Nanobody mutations at the surface of an ATPase delta subunit

The binder covers a mostly helical surface of the F-type H+-transporting ATPase subunit delta from Verrucomicrobiota, where hydrophobic side chains lie among polar and charged ones. The binder is a nanobody, with binding loops CDR1, CDR2 and CDR3 on a supporting framework. All structures and outcomes here are model predictions, unverified by experiment.

Target sequence: MKISRQARRKAKILFRLCLDGEALDPGRVRQVVAALLDQKPRGYLPILQRLRRLIAYRVAENTLSIESAAPLPDEGRSLFSELEARYGAALEKRYSVRPQLIGGMRIQKGSTVWDGSIFQRLQRLESSLA

Starting nanobody: QVQLVESGGGLVQAGGSLRLSCVVSGSIPNILYEGWYRQAPGKQRELVAAINSLGKPYYVDSVKGRFTISKDNAKKTVYLQMNSLKPEDTADYFCNLFTDGQQFQLVWGQGTQVTVSS

Structure prediction before any mutation:
């Protein structure tokens, strides 16, 4: 039986239609999602659910987030600029304070996470190359 | 195979009006959504207005109250009436369809240039 295979294939097709080159296009996403919700073609819920996951994963890949134990003076603005200069522009930037982090910060882009020790090691390497 | 041909672009002074037309021809699959996008030089293509199969329109904030999307199903034509044009409306305008034929597809026209002089 091929019901889930068809839904996966259709969701991948729709995901690619939402891209302008390599970047998600909010207009195309809106148009595609609105059409599915309005028309409700047979099997649209599994398709929409999988499409939403693909979009969310792509957004996460292009989102920089910074969590710090204590508030940063500029809410991370200078650090975001430095990270974008090194690793490419982000689709979305998020900053929050999490006191549960003991004296450090957590930086995340997609599935890649830098904690305080990883961040210190990266800065040390970059300083030794300068 | 479906084809889209835009027309109605041109040069107009600020405050003026233009009506864009998009004629849909060929083997037309089930249309889920019809839209107008625009692309200014050096910028990404952006959605301007859309209309669903029931005729309900959507507009981005920058054109709301000034632009009207409509369609004539008998003529297979989608329109964009643009009033109170501003220089920032200068762009190539593209109509598109979101269709469900053998597979989901976005179909684009070749575009029509709108230039609004101050």
């Amino acid at each position: 039986m091929k019901i889930s295979r068809q839904a996966r294939r259709k969701a991948k097709i729709l995901f690619r239609l939402c891209l302008d080159g390599e970047a998600l296009d909010p207009g195309r996403v809106r148009q595609v999602v609105a059409a599915l919700l309005d028309q409700k073609p047979r099997g649209y819920l599994p398709i929409l659910q999988r499409l939403r996951r693909l979009i969310a994963y792509r957004v996460a890949e292009n989102t920089l987030s910074i969590e710090s134990a204590a508030p940063l003076p500029d809410e991370g603005r200078s650090l975001f600029s430095e990270l974008e200069a090194r690793y490419g522009a982000a689709l979305e930037k998020r900053y929050s304070v999490r006191p549960q982090l003991i004296g450090g910060m957590r930086i995340q882009k997609g599935s890649t996470v830098w904690d305080g020790s990883i961040f210190q090691r990266l800065q040390r390497l970059e300083s030794s190359l300068a | 195979q479906v084809q889209l041909v835009e027309s109605g672009g041109g040069l107009v002074q600020a405050g003026g009006s233009l009506r864009l037309s998009c004629v849909v021809s060929g083997s037309i699959p089930n249309i889920l959504y019809e839209g107008w996008y625009r692309q200014a030089p050096g910028k990404q293509r952006e959605l301007v207005a859309a209309i669903n199969s029931l005729g309900k329109p959507y507009y981005v904030d920058s054109v709301k109250g000034r632009f009207t999307i409509s369609k004539d199903n008998a003529k297979k034509t989608v329109y964009l009436q643009m009033n109170s044009l501003k220089p920032e409306d200068t762009a190539d305008y593209f109509c598109n369809l979101f269709t469900d034929g053998q597979q989901f597809q976005l179909v684009w026209g070749q575009g029509t240039q709108v230039t609004v002089s101050s």

Numbering is sequential along each chain and follows no antibody scheme. Every mutation is in the nanobody, and each mutant is built from and compared with the baseline, the best design so far.

1. Problem: How is the predicted favourability of binding affected by Asn30Glu in CDR1? Solution: It is essentially unaffected. Neither side chain makes steady contact with the target, so the added charge has no obvious partner. Elsewhere, binder Tyr58 gains a hydrogen bond to target Arg30, and binder Phe98 meets target Gln31, without clear benefit. The starting design remains the baseline.

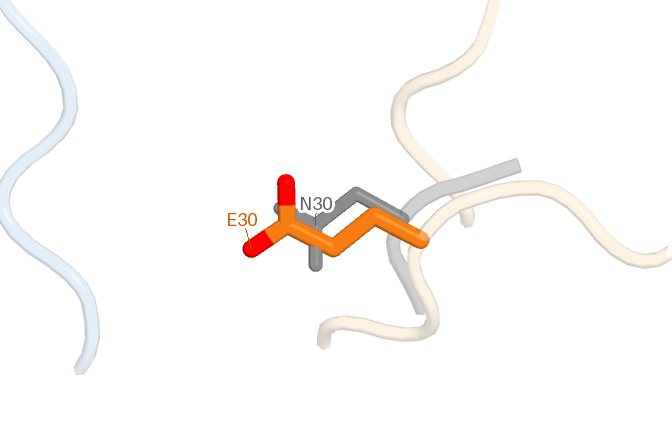
Asn30Glu, with the old side chain gray and the new one orange; target residues, blue in close-ups, are too distant to appear. Only one of the repeated predictions is pictured each time, with dashes for its possible hydrogen bonds; a bond that most other predictions lack is treated as absent in the text.

2. Problem: Characterise the expected effect of Ser53Ala, in CDR2, on binding. Solution: Favourable: predicted binding improves. Serine hydrogen-bonds to target Gln39, whereas alanine only grazes it, and framework Tyr37 now rests against target Arg28. The lost bond may be worth little, since water can satisfy the same polar groups. This mutant becomes the baseline.

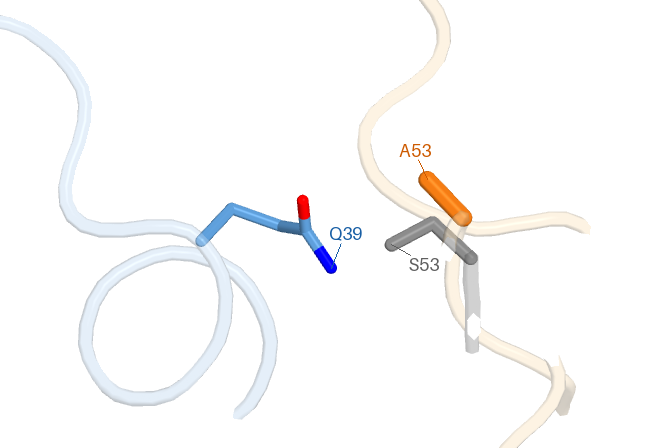
Ser53Ala beside target Gln39.

3. Problem: Comment on whether Phe104Asn with Leu106Ile, both in CDR3, favours or disfavours binding. Solution: The pair strongly disfavours predicted binding, and the model cannot place the mutant confidently. In the baseline, Phe104 lies against target Lys10, Leu14 and Leu36, and Leu106 against target Leu17 and Arg28. Replacing a ring with a small polar amide plausibly spoils that packing, but isoleucine's different branching could also contribute. Neither mutation is kept.

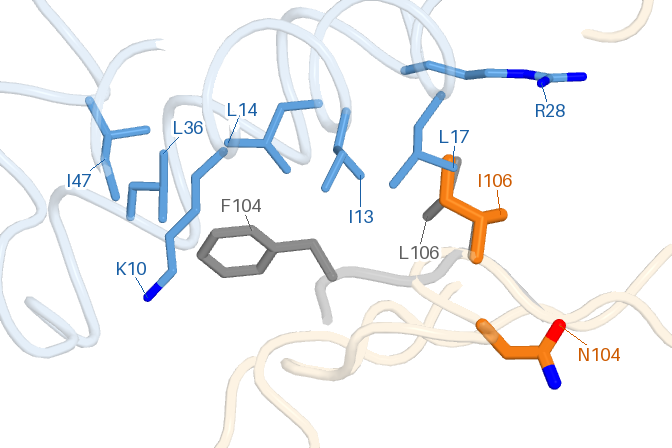
Phe104Asn and Leu106Ile overlaid on the baseline pose, near target Lys10, Leu14, Leu17, Arg28 and Leu36.

4. Problem: Does the CDR3 mutant Phe98Trp still hold onto the target as well as before? Solution: No, it is predicted to hold on far less well, with no reliable binding position. Phe98 sits against target Leu14, Val32 and Ala35. Tryptophan is also aromatic, but its double ring is probably too large for this hydrophobic space. Phenylalanine stays.

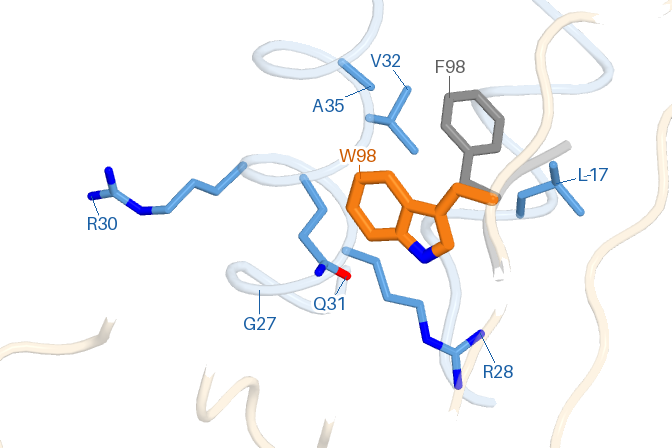
Phe98Trp overlaid on the baseline pose, near target Leu17, Gln31, Val32 and Ala35.

5. Problem: How does Gln105Tyr in CDR3 affect the computed favourability of binding? Solution: It goes down sharply, and the modelled arrangement becomes uncertain. Gln105 only brushes target Leu17, so its contacts do not explain the loss. A bulky ring might disturb the neighbouring binder residues Phe104 and Leu106. The baseline stands.

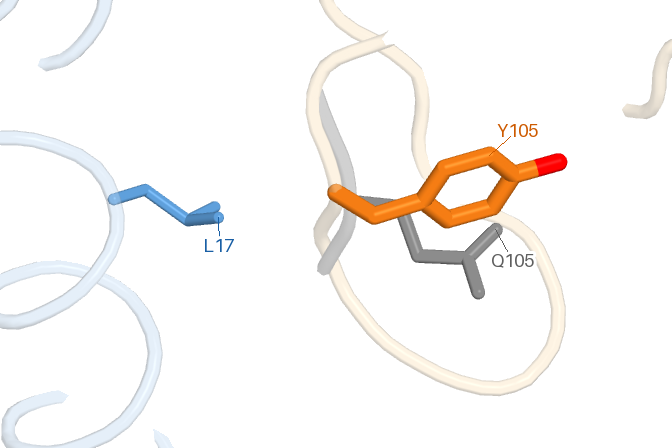
Gln105Tyr beside target Leu17.

6. Problem: Characterise the effect of Tyr33Phe in CDR1 together with Asp100Ala in CDR3. Solution: Unfavourable: predicted binding suffers greatly, and no dependable complex emerges. Baseline Tyr33 leans on target Gln31 and Ala35, while Asp100 hardly reaches target Pro41. One mutation removes a hydroxyl and the other a charge, and their effects cannot be separated. Both are dropped.

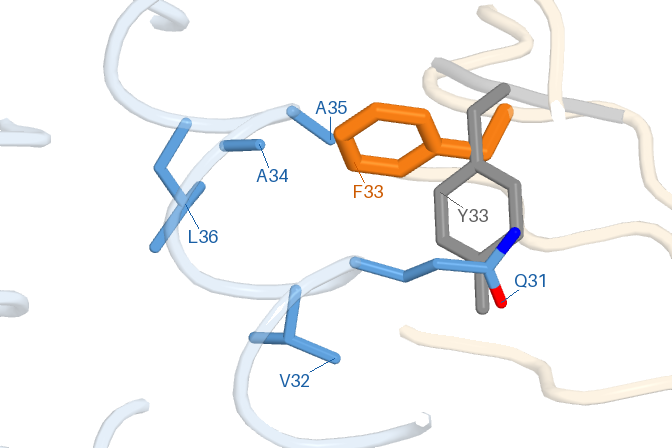
Tyr33Phe overlaid on the baseline pose, near target Gln31, Ala34 and Ala35.

7. Problem: Comment on whether Phe98Tyr with Phe104Asn favours or disfavours binding. Solution: It heavily disfavours computed binding, leaving the nanobody's position unresolved. Both CDR3 phenylalanines normally touch target Leu14. Each replacement brings a polar group into hydrophobic surroundings, where shedding water is costly, so either could be responsible. The baseline is unchanged.

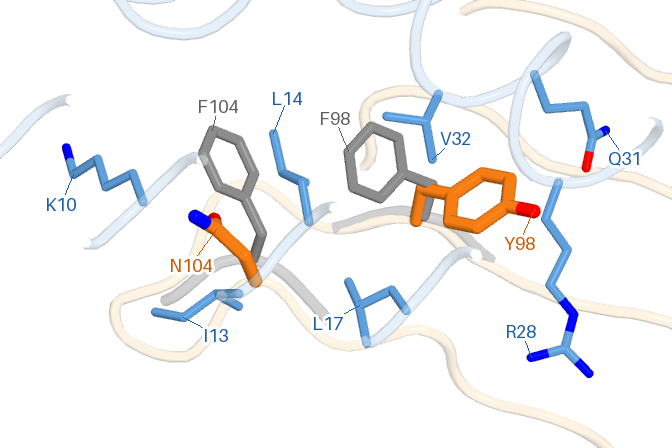
Phe98Tyr and Phe104Asn overlaid on the baseline pose, near target Lys10, Leu14 and Val32.

8. Problem: Does the CDR1 mutant Leu32Ile hold onto the target as well as the baseline? Solution: No, its predicted hold is much weaker, and its placement is unreliable. Leu32 nestles against target Ala35 and Gln39. Isoleucine is the same size but branches nearer the backbone, which suggests that shape matters here, either for the contact or for the loop's conformation. Leucine stays.

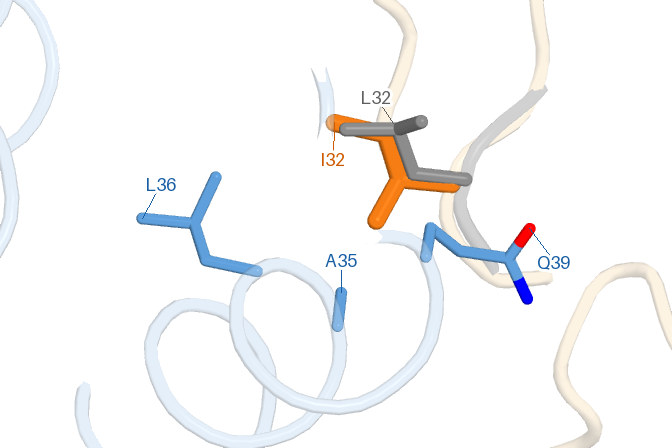
Leu32Ile overlaid on the baseline pose, near target Ala35, Leu36 and Gln39.

9. Problem: How is the modelled favourability of binding affected by Asn30Glu with Tyr33Thr, both in CDR1? Solution: It goes up. Position 30 still has no steady partner. Tyr33 lay against target Gln31 and Ala35; the smaller threonine keeps the Ala35 contact and hydrogen-bonds to Gln31. In CDR2, Lys56 gains a salt bridge with target Asp38. Because Asn30Glu alone was neutral in the starting design, threonine is the likelier cause. Both mutations enter the baseline.

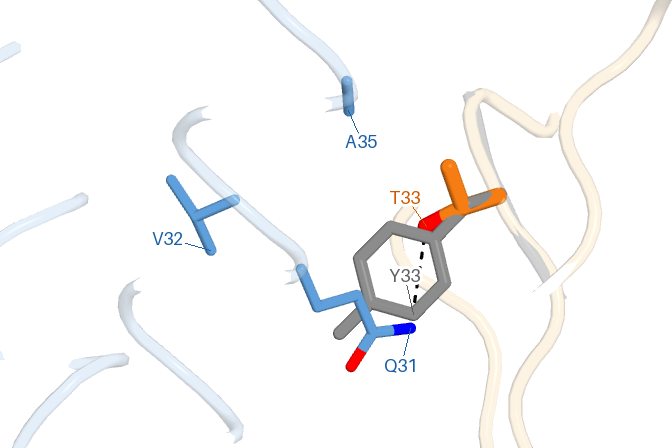
Tyr33Thr beside target Gln31, Val32 and Ala35.

10. Problem: Characterise the effect of Glu34Ser, in CDR1, on binding. Solution: Neutral: predicted binding is about the same. Both side chains only skim target Gln31, so glutamate's length and charge seem to add little. The baseline keeps Glu34.

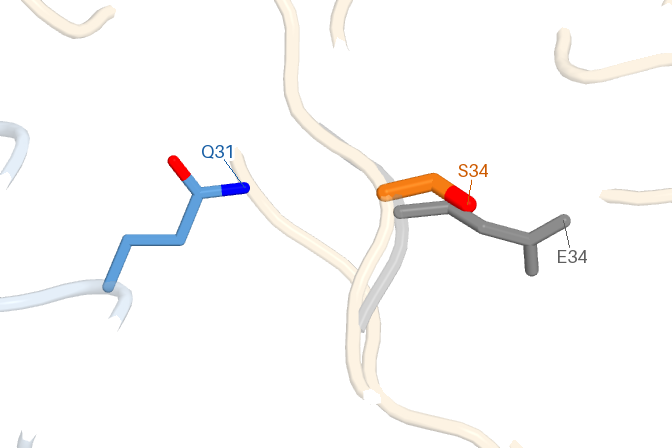
Glu34Ser beside target Gln31.

11. Problem: Comment on whether Glu34Ser with Phe98Leu favours or disfavours binding. Solution: In the model, it does neither. Ser34 again makes only glancing contact with target Gln31. Of phenylalanine's partners, target Leu14, Val32 and Ala35, leucine retains only Val32, and binder Thr33 trades its hydrogen bond to Gln31 for simple packing. A smaller hydrophobic side chain thus seems tolerable at position 98. Neither mutation is adopted.

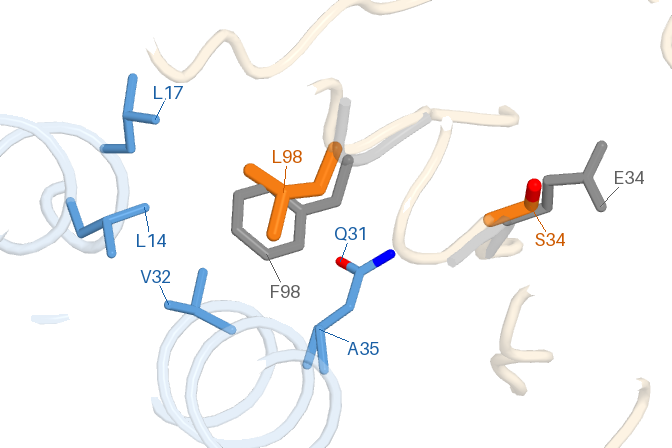
Glu34Ser and Phe98Leu near target Leu14, Gln31, Val32 and Ala35.

12. Problem: Does the mutant with Leu32Asp and Phe98Tyr still hold on as well as before? Solution: No, it is expected to hold on far less well, and the model finds no convincing fit. Aspartate puts a charge where Leu32 rested on target Gln39, and tyrosine adds a hydroxyl near target Leu14, Val32 and Ala35. Either could disrupt packing. The baseline stands.

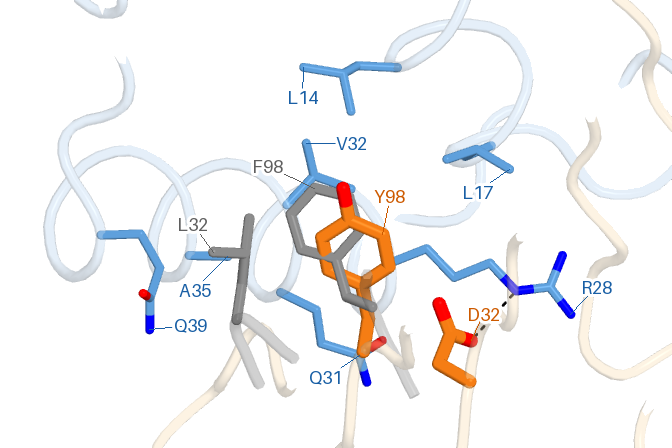
Leu32Asp and Phe98Tyr near target Leu14, Val32, Ala35 and Gln39.

13. Problem: How is the predicted favourability of binding affected by Leu54Lys in CDR2 together with Phe98Leu? Solution: It hardly moves. Leu54 grazes target Gln39; lysine also grazes target Asp38 but forms no salt bridge. Leu98 again keeps only target Val32. Binder Thr33 loses its hydrogen bond to target Gln31, though it and Tyr37 now press against that residue, perhaps compensating. Neither mutation is carried forward.

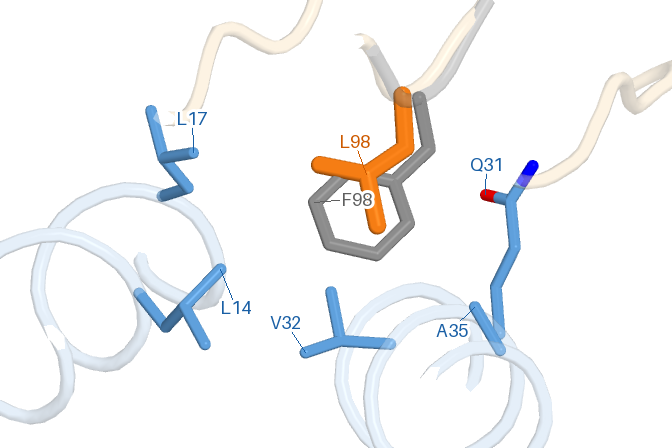
Phe98Leu near target Leu14, Val32 and Ala35.

14. Problem: Characterise the effect of Phe104Ser, in CDR3, on binding. Solution: Unfavourable: computed binding suffers badly, with no trustworthy placement. This mutant isolates position 104. Small, polar serine presumably cannot replace the ring's broad contact with target Leu14, Leu36 and Lys10, whose side chain is largely hydrocarbon. Phenylalanine stays.

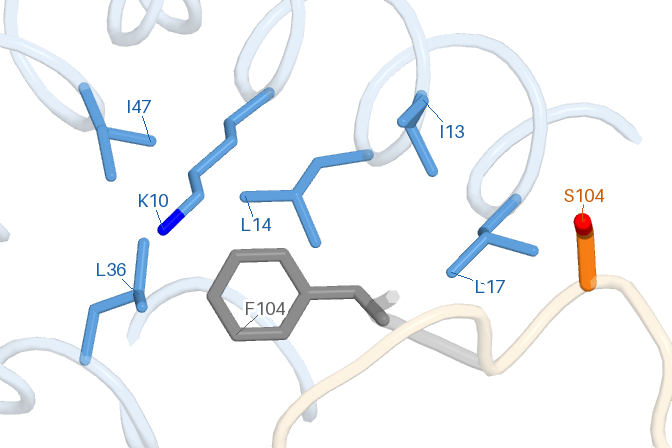
Phe104Ser overlaid on the baseline pose, near target Lys10, Leu14 and Leu36.

15. Problem: Comment on whether Glu34Ser with the CDR2 mutation Asn52Thr favours or disfavours binding. Solution: It is predicted to do neither. Ser34 stays marginal. Asn52 only skims target Asp38 and Gln39, whereas threonine contacts target Ala34 and Asp38 and hydrogen-bonds to the latter, as does the backbone of binder Leu54. However, the binder's Lys56 salt bridge disappears, along with the packing of framework Tyr37 and Trp108 against target Arg28. Gains and losses appear to cancel, and the baseline stands.

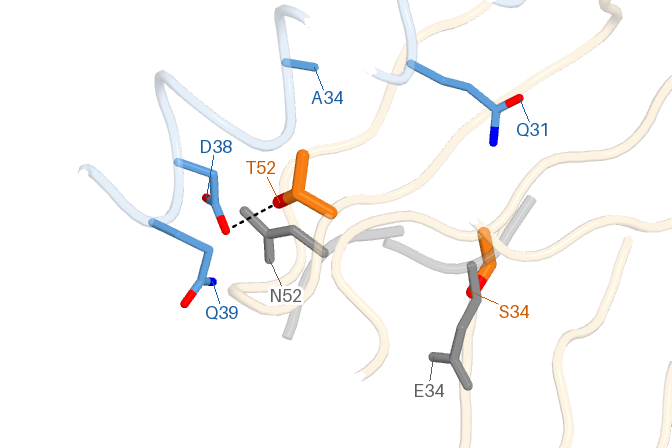
Glu34Ser and Asn52Thr near target Gln31, Ala34, Asp38 and Gln39.

16. Problem: Does the mutant with Gly35Glu in CDR1 and Phe104Leu hold on as well as the baseline? Solution: No, its modelled hold is much poorer and its position uncertain. Gly35 lies just within reach of target Gln31, where a long charged side chain may not fit. Leucine may also cover target Lys10, Leu14 and Leu36 less fully than a ring. Either could explain the loss, and both are dropped.

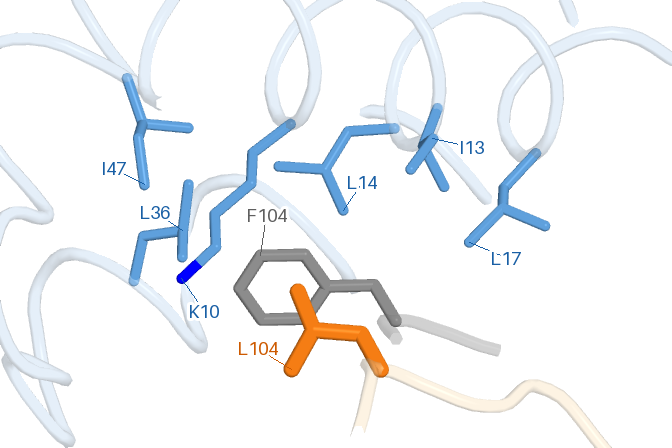
Phe104Leu overlaid on the baseline pose, near target Lys10, Leu14 and Leu36.

17. Problem: How do Ala53Ser and Phe104Pro together affect the expected favourability of binding? Solution: It goes down. Serine restores hydrogen bonding to target Gln39. Proline keeps target Lys10 and Leu14 and adds Ile13, but loses Leu36. Binder Asp100 gains a salt bridge to Lys10, and the Gly101 backbone a hydrogen bond to it. More polar contacts need not mean a better design: both the return to serine and the smaller ring may carry a cost. Neither is kept.

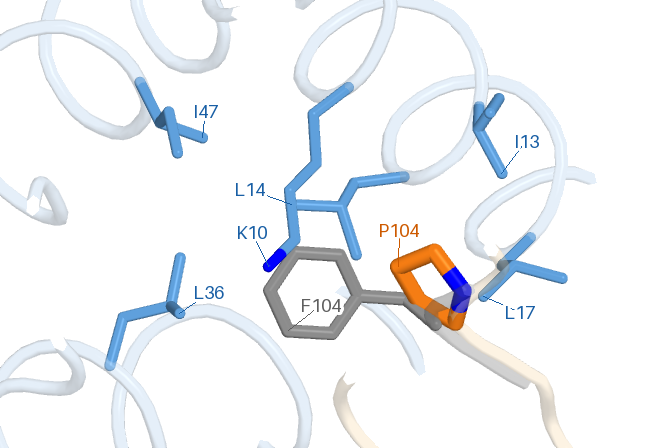
Phe104Pro near target Lys10, Ile13, Leu14 and Leu36.

18. Problem: Characterise the combined effect of Leu32Ile and Phe104Lys. Solution: Unfavourable: predicted binding falls steeply, and the complex is poorly defined. Isoleucine, already damaging alone in an earlier baseline, replaces the leucine against target Gln39. Lysine puts a positive charge where the ring met target Lys10, Leu14 and Leu36, plausibly a second penalty, though that is not isolated. The baseline stands.

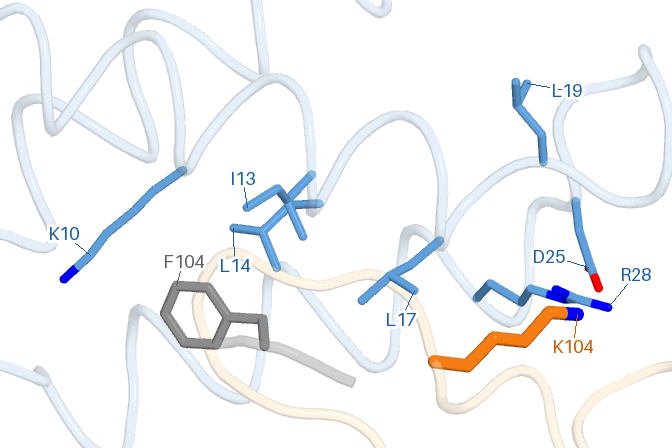
Phe104Lys overlaid on the baseline pose, near target Lys10, Leu14 and Leu17.

The best design is mutant 9, carrying Asn30Glu, Tyr33Thr and Ser53Ala. It is predicted to bind far better than the starting nanobody, with moderate confidence in the modelled interface.

Final nanobody: QVQLVESGGGLVQAGGSLRLSCVVSGSIPEILTEGWYRQAPGKQRELVAAINALGKPYYVDSVKGRFTISKDNAKKTVYLQMNSLKPEDTADYFCNLFTDGQQFQLVWGQGTQVTVSS

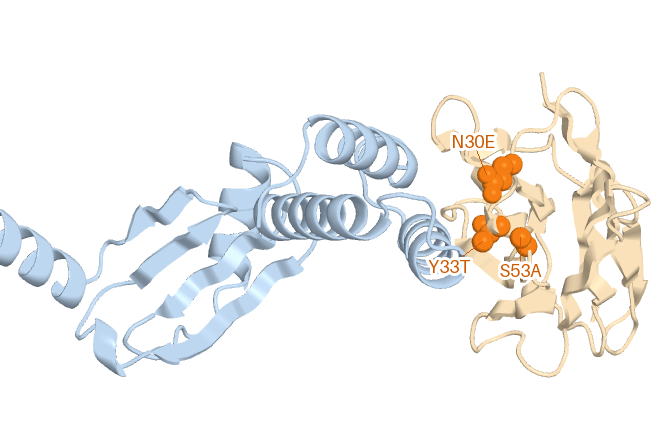
The final complex, with the target pale blue, the binder pale orange and side chains that differ from the start as orange spheres.

What does this target want from a binder? The predictions favour hydrophobic CDR3 side chains: Phe104 over target Lys10, Leu14 and Leu36, Phe98 over target Leu14, Val32 and Ala35, and Leu106 beside target Leu17 and Arg28. Every mutant lacking Phe104 fares worse. Position 98 appears to accept leucine, but tryptophan is disfavoured, as are both mutants containing tyrosine there.

Around this core, the model favours leucine at binder position 32, compact threonine at 33 and alanine at 53. Target Gln31 takes hydrogen bonds from binder Thr33, Tyr37 and Asn96, while binder Tyr58 pairs with target Arg30 and Lys56 with target Asp38. Framework Tyr37, Leu47 and Trp108 cover the area around target Gly27 and Arg28.

Binder positions 30, 34, 52 and 54 tolerate the mutations tried. The predictions argue against small polar residues at 104, extra bulk at 98, isoleucine at 32 and tyrosine at 105.